# Mutating a nanobody against Endonuclease VII

The target is Endonuclease VII, or possibly one domain of it, and the binder is a nanobody. Nothing here has been tested at the bench: all structures and all effects on binding come from a model.

Target sequence: MIWTKDKLWELKELYENPFNNAKEIAEHFNMSVRELYNLAHRKGFVRGTYQEFGYQKCSTCKQILEANSDNFYINKNYKNGFGYECRPCARKRRMKKYYINKDVEK

Starting nanobody: EVQLQESGGGLVQAGGSLRLSCAASGSIFSVLAMGWYRQAPGKQREVVAVIGALGRTEYVDSVKGRFTISRDNAKNTVYLQMNSLKPEDTAVYYCNVLGGLRGGGNEWGKGTLVTVSS

The predicted pose of the binder on its target:
Amino acid sequence: MIWTKDKLWELKELYENPFNNAKEIAEHFNMSVRELYNLAHRKGFVRGTYQEFGYQKCSTCKQILEANSDNFYINKNYKNGFGYECRPCARKRRMKKYYINKDVEK
Amino acid sequence: EVQLQESGGGLVQAGGSLRLSCAASGSIFSVLAMGWYRQAPGKQREVVAVIGALGRTEYVDSVKGRFTISRDNAKNTVYLQMNSLKPEDTAVYYCNVLGGLRGGGNEWGKGTLVTVSS
């Protein structure tokens, strides 16, 4: 494949966004995933992370959510300022723990 | 920065359909991952559907099978086809660039109101 400046710009923008799957990018440019990673390494292109783009994955349900106080509890003990379990999952875990402890007290 | 304008909202009966449009500015639209979001009264804005630059889609469980996100790069437009609408889908719907773009977030548009009556 001939790499024009426009194609390299497109590759860079697609590659560095974590929401673009590497397999799909490789297929788009008619190359293997290994060839894609090798080219990106040579050009200094770095896969972005969800956190760099303002998102994080819930540790429990694995859903990708905006990293904000609406989706995650604030927790200063974590580097990004939020716990990694989303609010719905954390609530379910706390309710389950409450009922288990209530049963044990019998 | 990408400027965004949502349209296509309105009042619809439960079980009905609406198609939302999001017009985007700028020549870089074709390499942007985009999302549709919604904010119900008294609730926080949540992601509904996501589409990558190359067409990969993801949906929250509550809309899977009912909503379809799509894009037309020639028109710099993202769409949300909403079928089998329910009263709980009532919200202001927004589109935006996923995770912002290089060096910061992107400003939100005014959104488009969808009201689903029972």

Residues are numbered sequentially along each chain, not by an antibody scheme. All mutations are in the binder, and target residues are always labelled as such.

In the starting design, CDR1 lies against a helix: Ile28 rests on target Trp9, and Val31 on target Trp9, Glu10, Glu13 and Leu14. In CDR2, Leu54 sits among target Leu14, Glu24, Ile25 and His28, while the Ala53 backbone hydrogen-bonds to target Asn20. Arg56 forms a salt bridge with target Glu24 and a hydrogen bond to the backbone of target Phe19.

In CDR3, Leu98 meets target Phe19 and Tyr55, and Arg102 pairs with target Glu13 and Glu16, close to the like charge of target Lys12. From the framework, Tyr37 hydrogen-bonds to target Tyr55 and Gln44 touches target Asp70.

Each variant is compared with the parent sequence, meaning the best design up to that point.

## 1. I28T+R56K

I28T+R56K is predicted to be harmless but no better, so the parent stays. Threonine, branched like isoleucine, still rests on target Trp9. Lys56 gives up arginine's salt bridge and its bond to target Phe19, instead touching target Asn21 and hydrogen-bonding through its backbone to target Glu24.

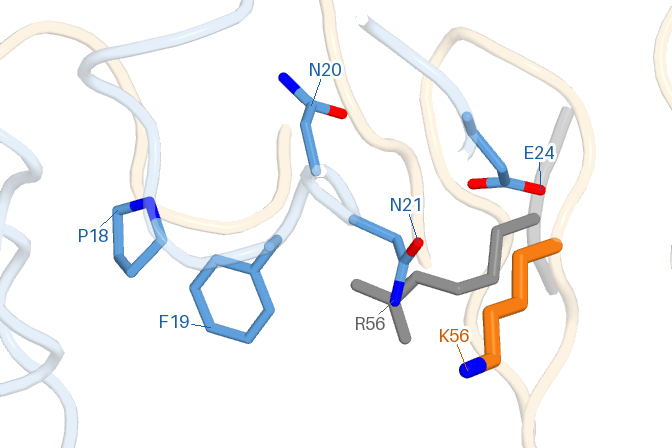
R56K near target Phe19, Asn21 and Glu24, with the old side chain gray, the new one orange and target residues blue. Here and below, any dashes link polar atoms that lie close in one sampled model; some don't hold up in repeat predictions, and the text doesn't count them.

## 2. A33F+G99V

A33F+G99V is predicted to impair binding severely. Ala33 lies at the edge of target Asn17 and Phe19, and Gly99 grazes target Phe53 and Tyr55. The variant cannot be placed reliably, so crowding by the larger side chains is only an inference.

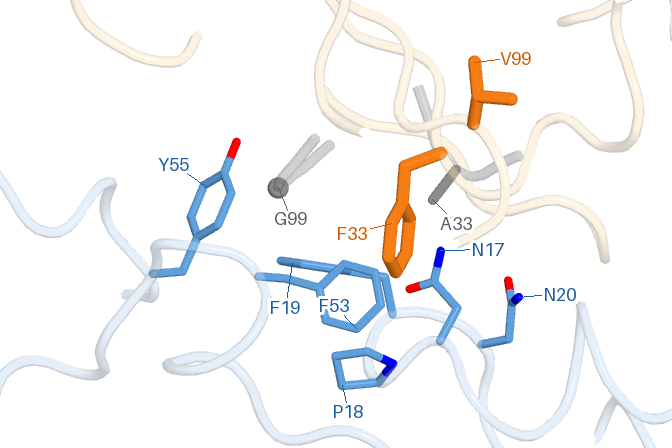
A33F+G99V laid onto the parent's pose, near target Asn17, Phe19, Phe53 and Tyr55.

## 3. G52L+G100L

By the score, G52L+G100L is inferior. Gly52 only brushes target Phe19 and Asn20, and Gly100 target Phe53. No dependable pose emerges with the leucines. Light contact need not mean spare room, and glycine may also allow backbone shapes that leucine resists.

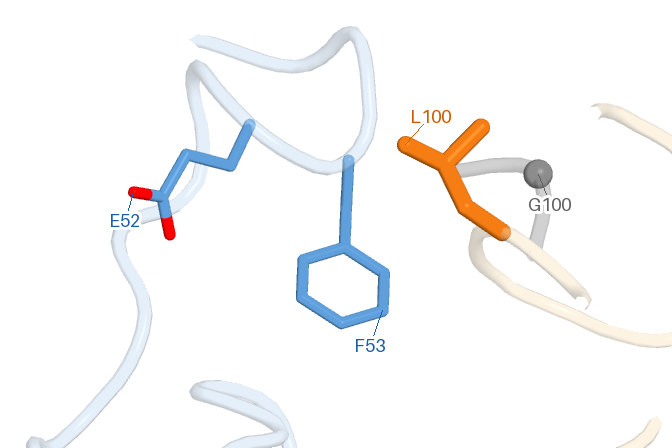
G100L beside target Glu52 and Phe53.

## 4. V50A+R102L

V50A+R102L is predicted to be harmful. Val50 has only marginal contact with target Phe19, whereas Arg102 pairs with target Glu13 and Glu16. The new arrangement is uncertain, but leucine cannot form those salt bridges, which is a plausible cost.

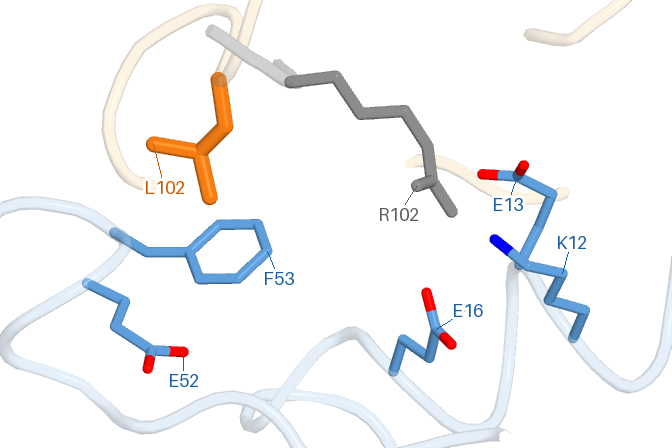
R102L laid onto the parent's pose, near target Lys12, Glu13 and Glu16.

## 5. L54E+R102N

L54E+R102N is predicted to impair binding. In the parent's pose, Glu54 would bring negative charge beside target Glu24 and the hydrophobic target Leu14 and Ile25, while Asn102 would lack the charge for salt bridges. Either could hurt, though the model settles on no clear placement.

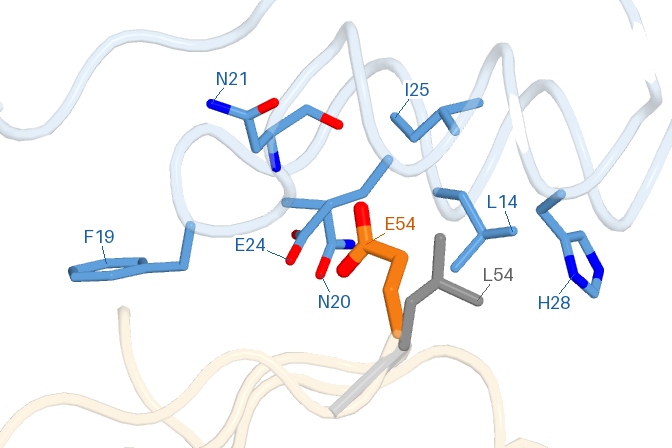
L54E laid onto the parent's pose, among target Leu14, Glu24, Ile25 and His28.

## 6. L54W+G99L

L54W+G99L scores as inferior to the parent. Tryptophan may be too large for leucine's place by target Ile25 and His28, and Leu99 adds bulk near target Phe53 and Tyr55. Without a trustworthy pose, both explanations remain tentative.

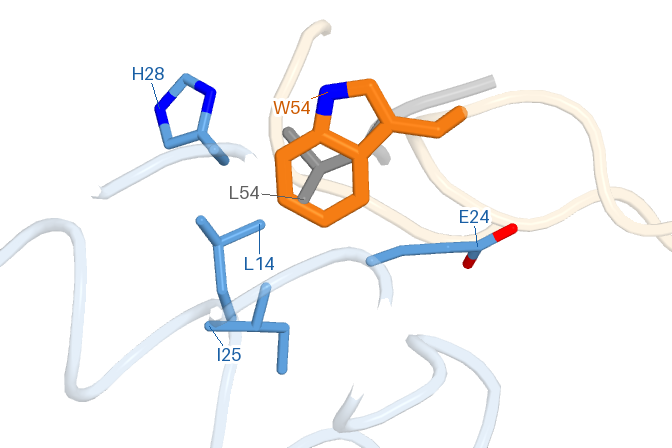
L54W with target Leu14, Glu24, Ile25 and His28.

## 7. A53L+G100P

A53L+G100P is predicted to be very harmful. Ala53 lies close enough to bond through its backbone to target Asn20, so leucine may not fit. Proline at 100 would restrict a flexible part of CDR3. The variant's own contacts are unresolved.

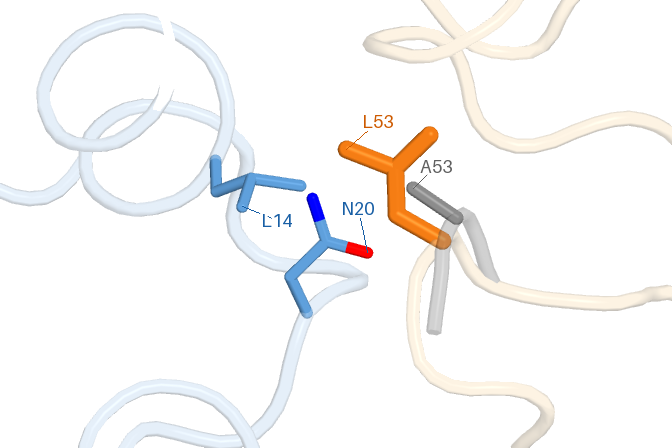
A53L laid onto the parent's pose, beside target Leu14 and Asn20.

## 8. V31Y+A53Q

V31Y+A53Q is far inferior by the score. Compact Val31 fits against the target helix from Trp9 to Leu14, and Ala53 adjoins target Asn20. Enlarging both may hold the loops off the surface, although no reliable pose is available to show this.

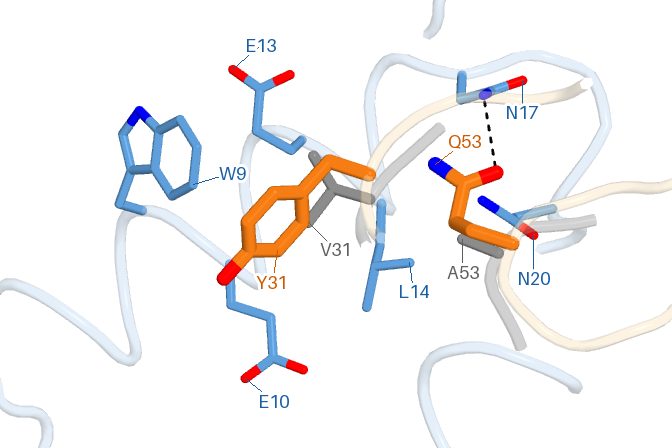
V31Y+A53Q with target Trp9, Glu13, Leu14 and Asn20.

## 9. L54Y+R56F

L54Y+R56F is predicted to impair binding greatly. Phe56 cannot replace arginine's salt bridge to target Glu24, and Tyr54 puts a broad ring where leucine fitted. The model cannot place this variant with confidence, so lost charge and excess bulk are both candidates.

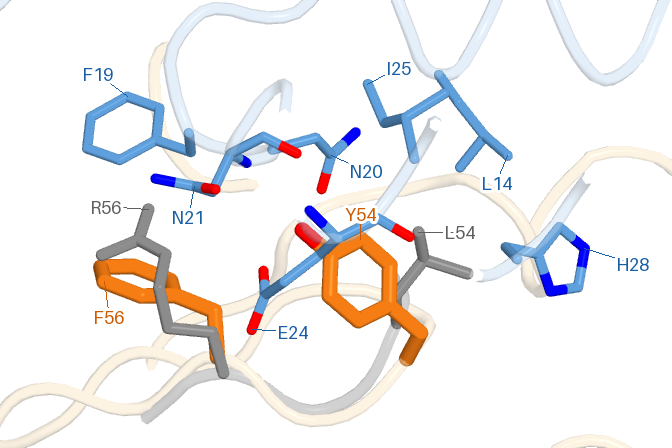
L54Y+R56F laid onto the parent's pose, near target Phe19, Glu24, Ile25 and His28.

## 10. I28T+A33N

I28T+A33N is predicted to improve binding greatly, and it becomes the parent sequence. Thr28 keeps the contact with target Trp9. Where alanine hardly reached the target, Asn33 hydrogen-bonds to target Asn20. The binder also shifts, and Leu98 leaves target Phe19.

A small amide can donate and accept hydrogen bonds, making it a natural partner for another asparagine. Because I28T brought no evident gain in variant 1, Asn33 is the likelier cause, but neither mutation is tested alone.

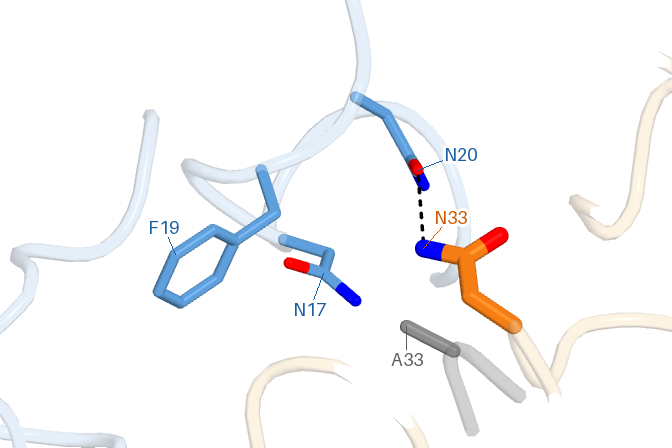
A33N with target Asn17, Phe19 and Asn20.

## 11. S27Y+R102V

S27Y+R102V is inferior by the score. Ser27 only grazed target Trp9, and Tyr27 gains a hydrogen bond to target Glu13. However, Arg102 in this parent bridges target Glu16 and Glu52 and lies against target Phe53, while Val102 holds no stable contact. Val31 also loses target Glu10. The losses appear to outweigh the new bond.

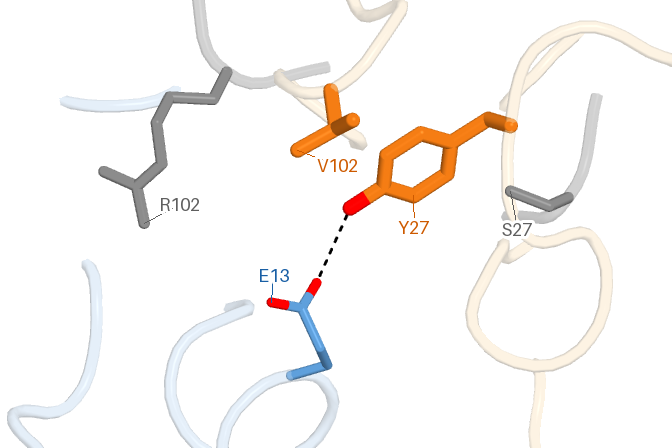
S27Y+R102V with target Glu13, the parent laid onto the variant's pose.

## 12. G103P+G104T

G103P+G104T is predicted to be very harmful. Gly103 makes a backbone-to-backbone hydrogen bond with target Glu52, and Gly104 skims target Glu52, Phe53 and Gly54. Neither replacement keeps a steady contact. The pose moves, and Arg102 loses its salt bridges and its contact with target Phe53. Proline lacks a backbone NH and both new residues restrict the chain, so the loop probably changes shape.

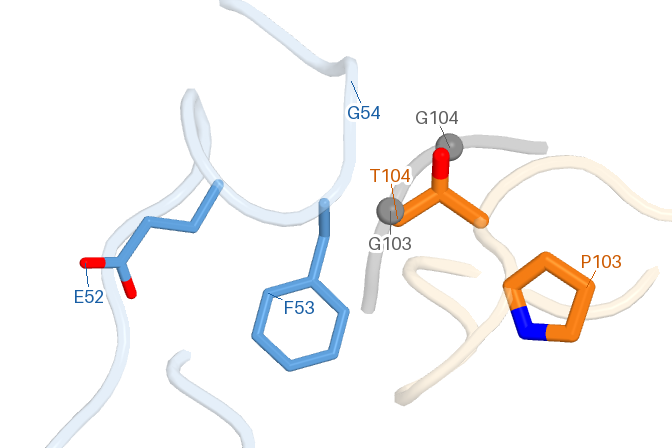
G103P+G104T beside target Glu52, Phe53 and Gly54.

## 13. S30R+R56K

S30R+R56K is superior by the score and is carried forward. Ser30 scarcely reached target Trp9, but Arg30 lies against that ring and forms a salt bridge with target Asp6. Arginine suits such a site, offering a long stem for packing and a charged tip. Lys56 preserves the salt bridge to target Glu24. The new contacts point to Arg30, though its effect is not isolated.

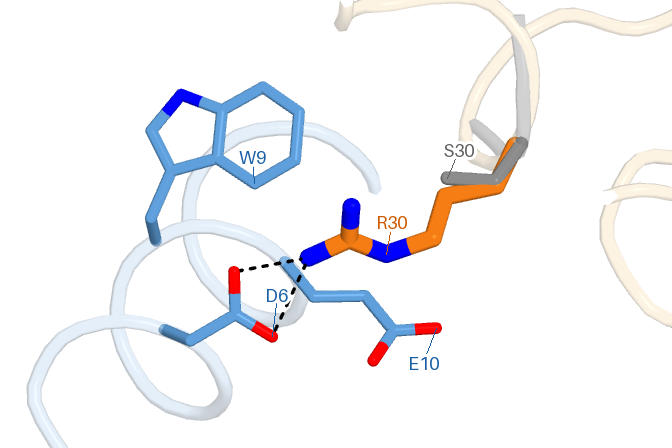
S30R with target Asp6, Trp9 and Glu10.

## 14. N33D+G99T

N33D+G99T is predicted to impair binding sharply. Asp33 hydrogen-bonds to target Asn17 in place of target Asn20, and Thr99, like the glycine, makes only glancing contacts. The binder shifts, and Gly103 loses its bond to target Glu52. Aspartate resembles asparagine in shape but is charged and has no side-chain donor. That difference, a stiffer CDR3, or both may be responsible.

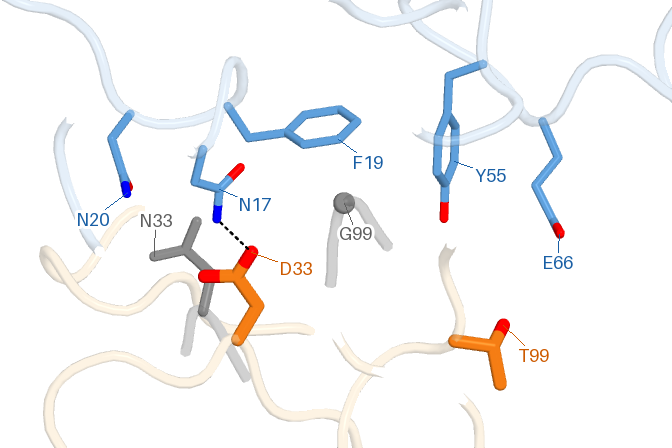
N33D+G99T with target Asn17, Asn20, Tyr55 and Glu66.

## 15. V31I+L54F

V31I+L54F is predicted to be harmful. Ile31 keeps all of valine's partners. Phe54 retains target Glu24, Ile25 and His28 and adds target Leu14 and Asn20 relative to this parent, while Thr28 settles onto target Trp9. The contacts do not explain the result: touching more of the target need not mean fitting it better.

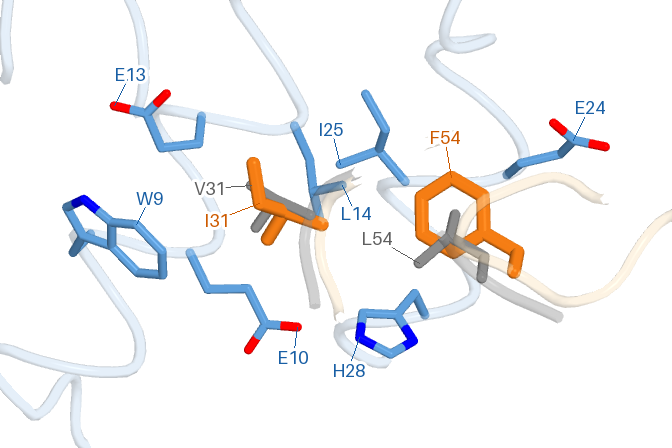
V31I+L54F with target Trp9, Leu14, Glu24, Ile25 and His28.

## 16. T28I+G100S

T28I+G100S comes out inferior by the score. Residue 28 only brushes target Trp9 in either form. Gly100 grazes target Phe53 and Tyr55, and Ser100 grazes target Asn17 and Phe53. These faint contacts explain little, though lost glycine flexibility would fit variants 3 and 7 too.

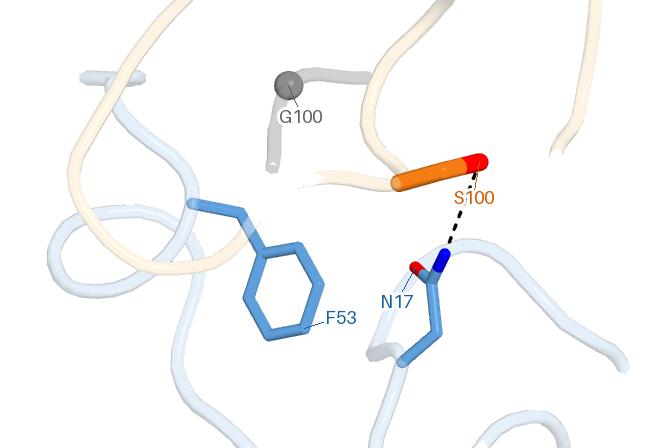
G100S near target Asn17 and Phe53, the parent laid onto the variant's pose.

## 17. V31G+R102L

V31G+R102L is predicted to impair binding severely. Glycine removes the side chain that lay against the target helix, and leucine removes the charge that paired with target Glu16 and Glu52. No convincing pose remains, consistent with weakening two separate anchors at once.

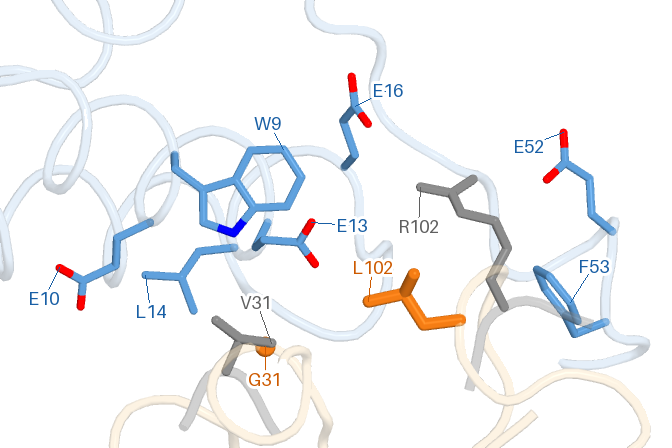
V31G+R102L with target Trp9, Leu14, Glu16, Glu52 and Phe53.

## 18. L98F+L101I

L98F+L101I is predicted to be helpful and becomes the parent sequence. Neither Leu98 nor Phe98 holds a steady target contact, and Ile101, like the leucine, only skims target Glu52 and Phe53. The contacts leave the gain unexplained. Better support for the shape of CDR3 is one possibility.

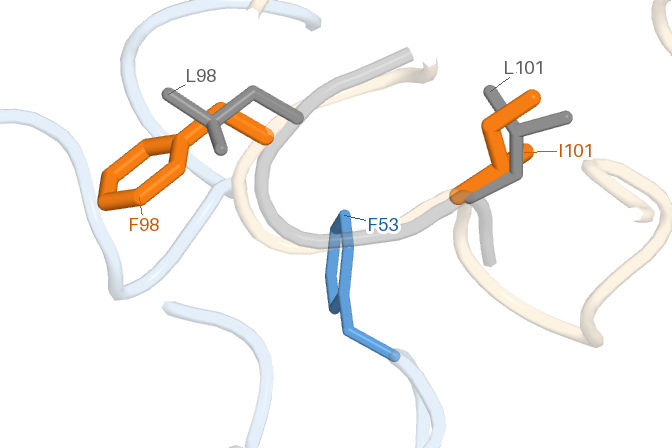
L98F+L101I with target Phe53.

## 19. K56V+R102E

K56V+R102E is far inferior by the score. Val56 touches target Glu24 but cannot form lysine's salt bridge. Glu102 loses all of arginine's contacts with target Glu16, Glu52 and Phe53, probably repelled by the two acids despite the nearby target Lys12. Gly103 loses its backbone bond as well. Phe98 gains contact with target Phe19, apparently too little to compensate.

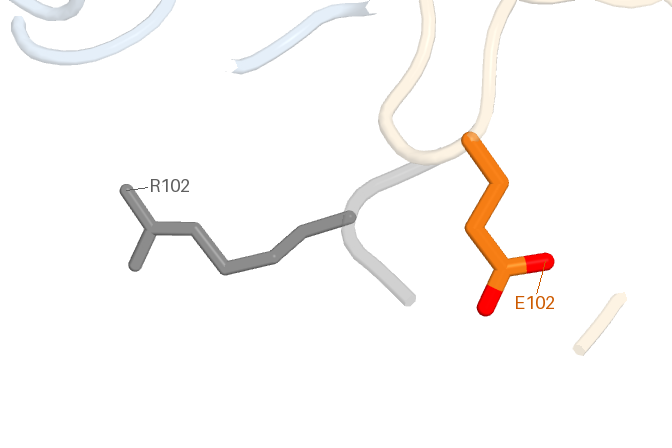
R102E, with the parent laid onto the variant's pose.

## The resulting design

The best design is variant 18, which carries I28T+S30R+A33N+R56K+L98F+L101I. It is far superior to the start by the score, and its interface is predicted with confidence.

Final sequence: EVQLQESGGGLVQAGGSLRLSCAASGSTFRVLNMGWYRQAPGKQREVVAVIGALGKTEYVDSVKGRFTISRDNAKNTVYLQMNSLKPEDTAVYYCNVFGGIRGGGNEWGKGTLVTVSS

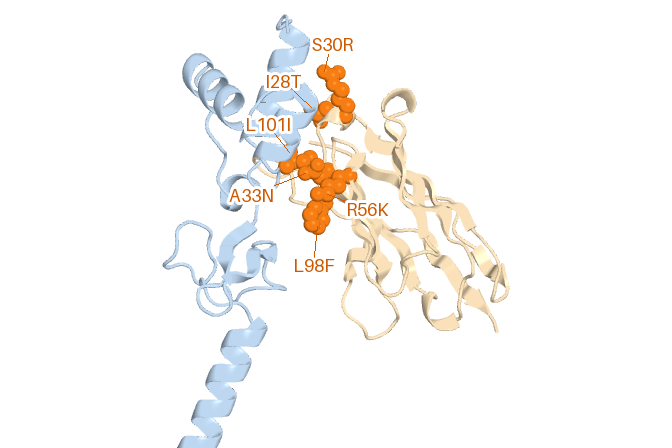
The whole final complex, with the target pale blue, the binder pale orange and side chains that differ from the start as orange spheres.

## What this target wants from a binder

The predictions favor positive side chains facing the target's acids: Arg30 at target Asp6, lysine or arginine at 56 near target Glu24, and Arg102 between target Glu16 and Glu52. The arginines at 30 and 102 also lie against aromatic rings, those of target Trp9 and Phe53. Every variant that replaces Arg102 fares worse, though always alongside a second mutation.

For packing, they favor modest aliphatic residues: Val31 against the target helix bearing Trp9 and Leu14, and Leu54 against target Leu14, Glu24, Ile25 and His28. Threonine serves at 28 beside target Trp9, and a neutral amide at 33 supplies the hydrogen bond to target Asn20. In CDR3, Gly103 bonds to the backbone of target Glu52, and Phe98 with Ile101 is favored as a pair for reasons that remain unclear.

The predictions argue against aromatic rings at 31, 33 and 54, larger residues at 52 and 53, acids at 33, 54 and 102, and replacing the glycines at 99, 100, 103 and 104. Because all mutations come in pairs, each of these single-position preferences is an inference.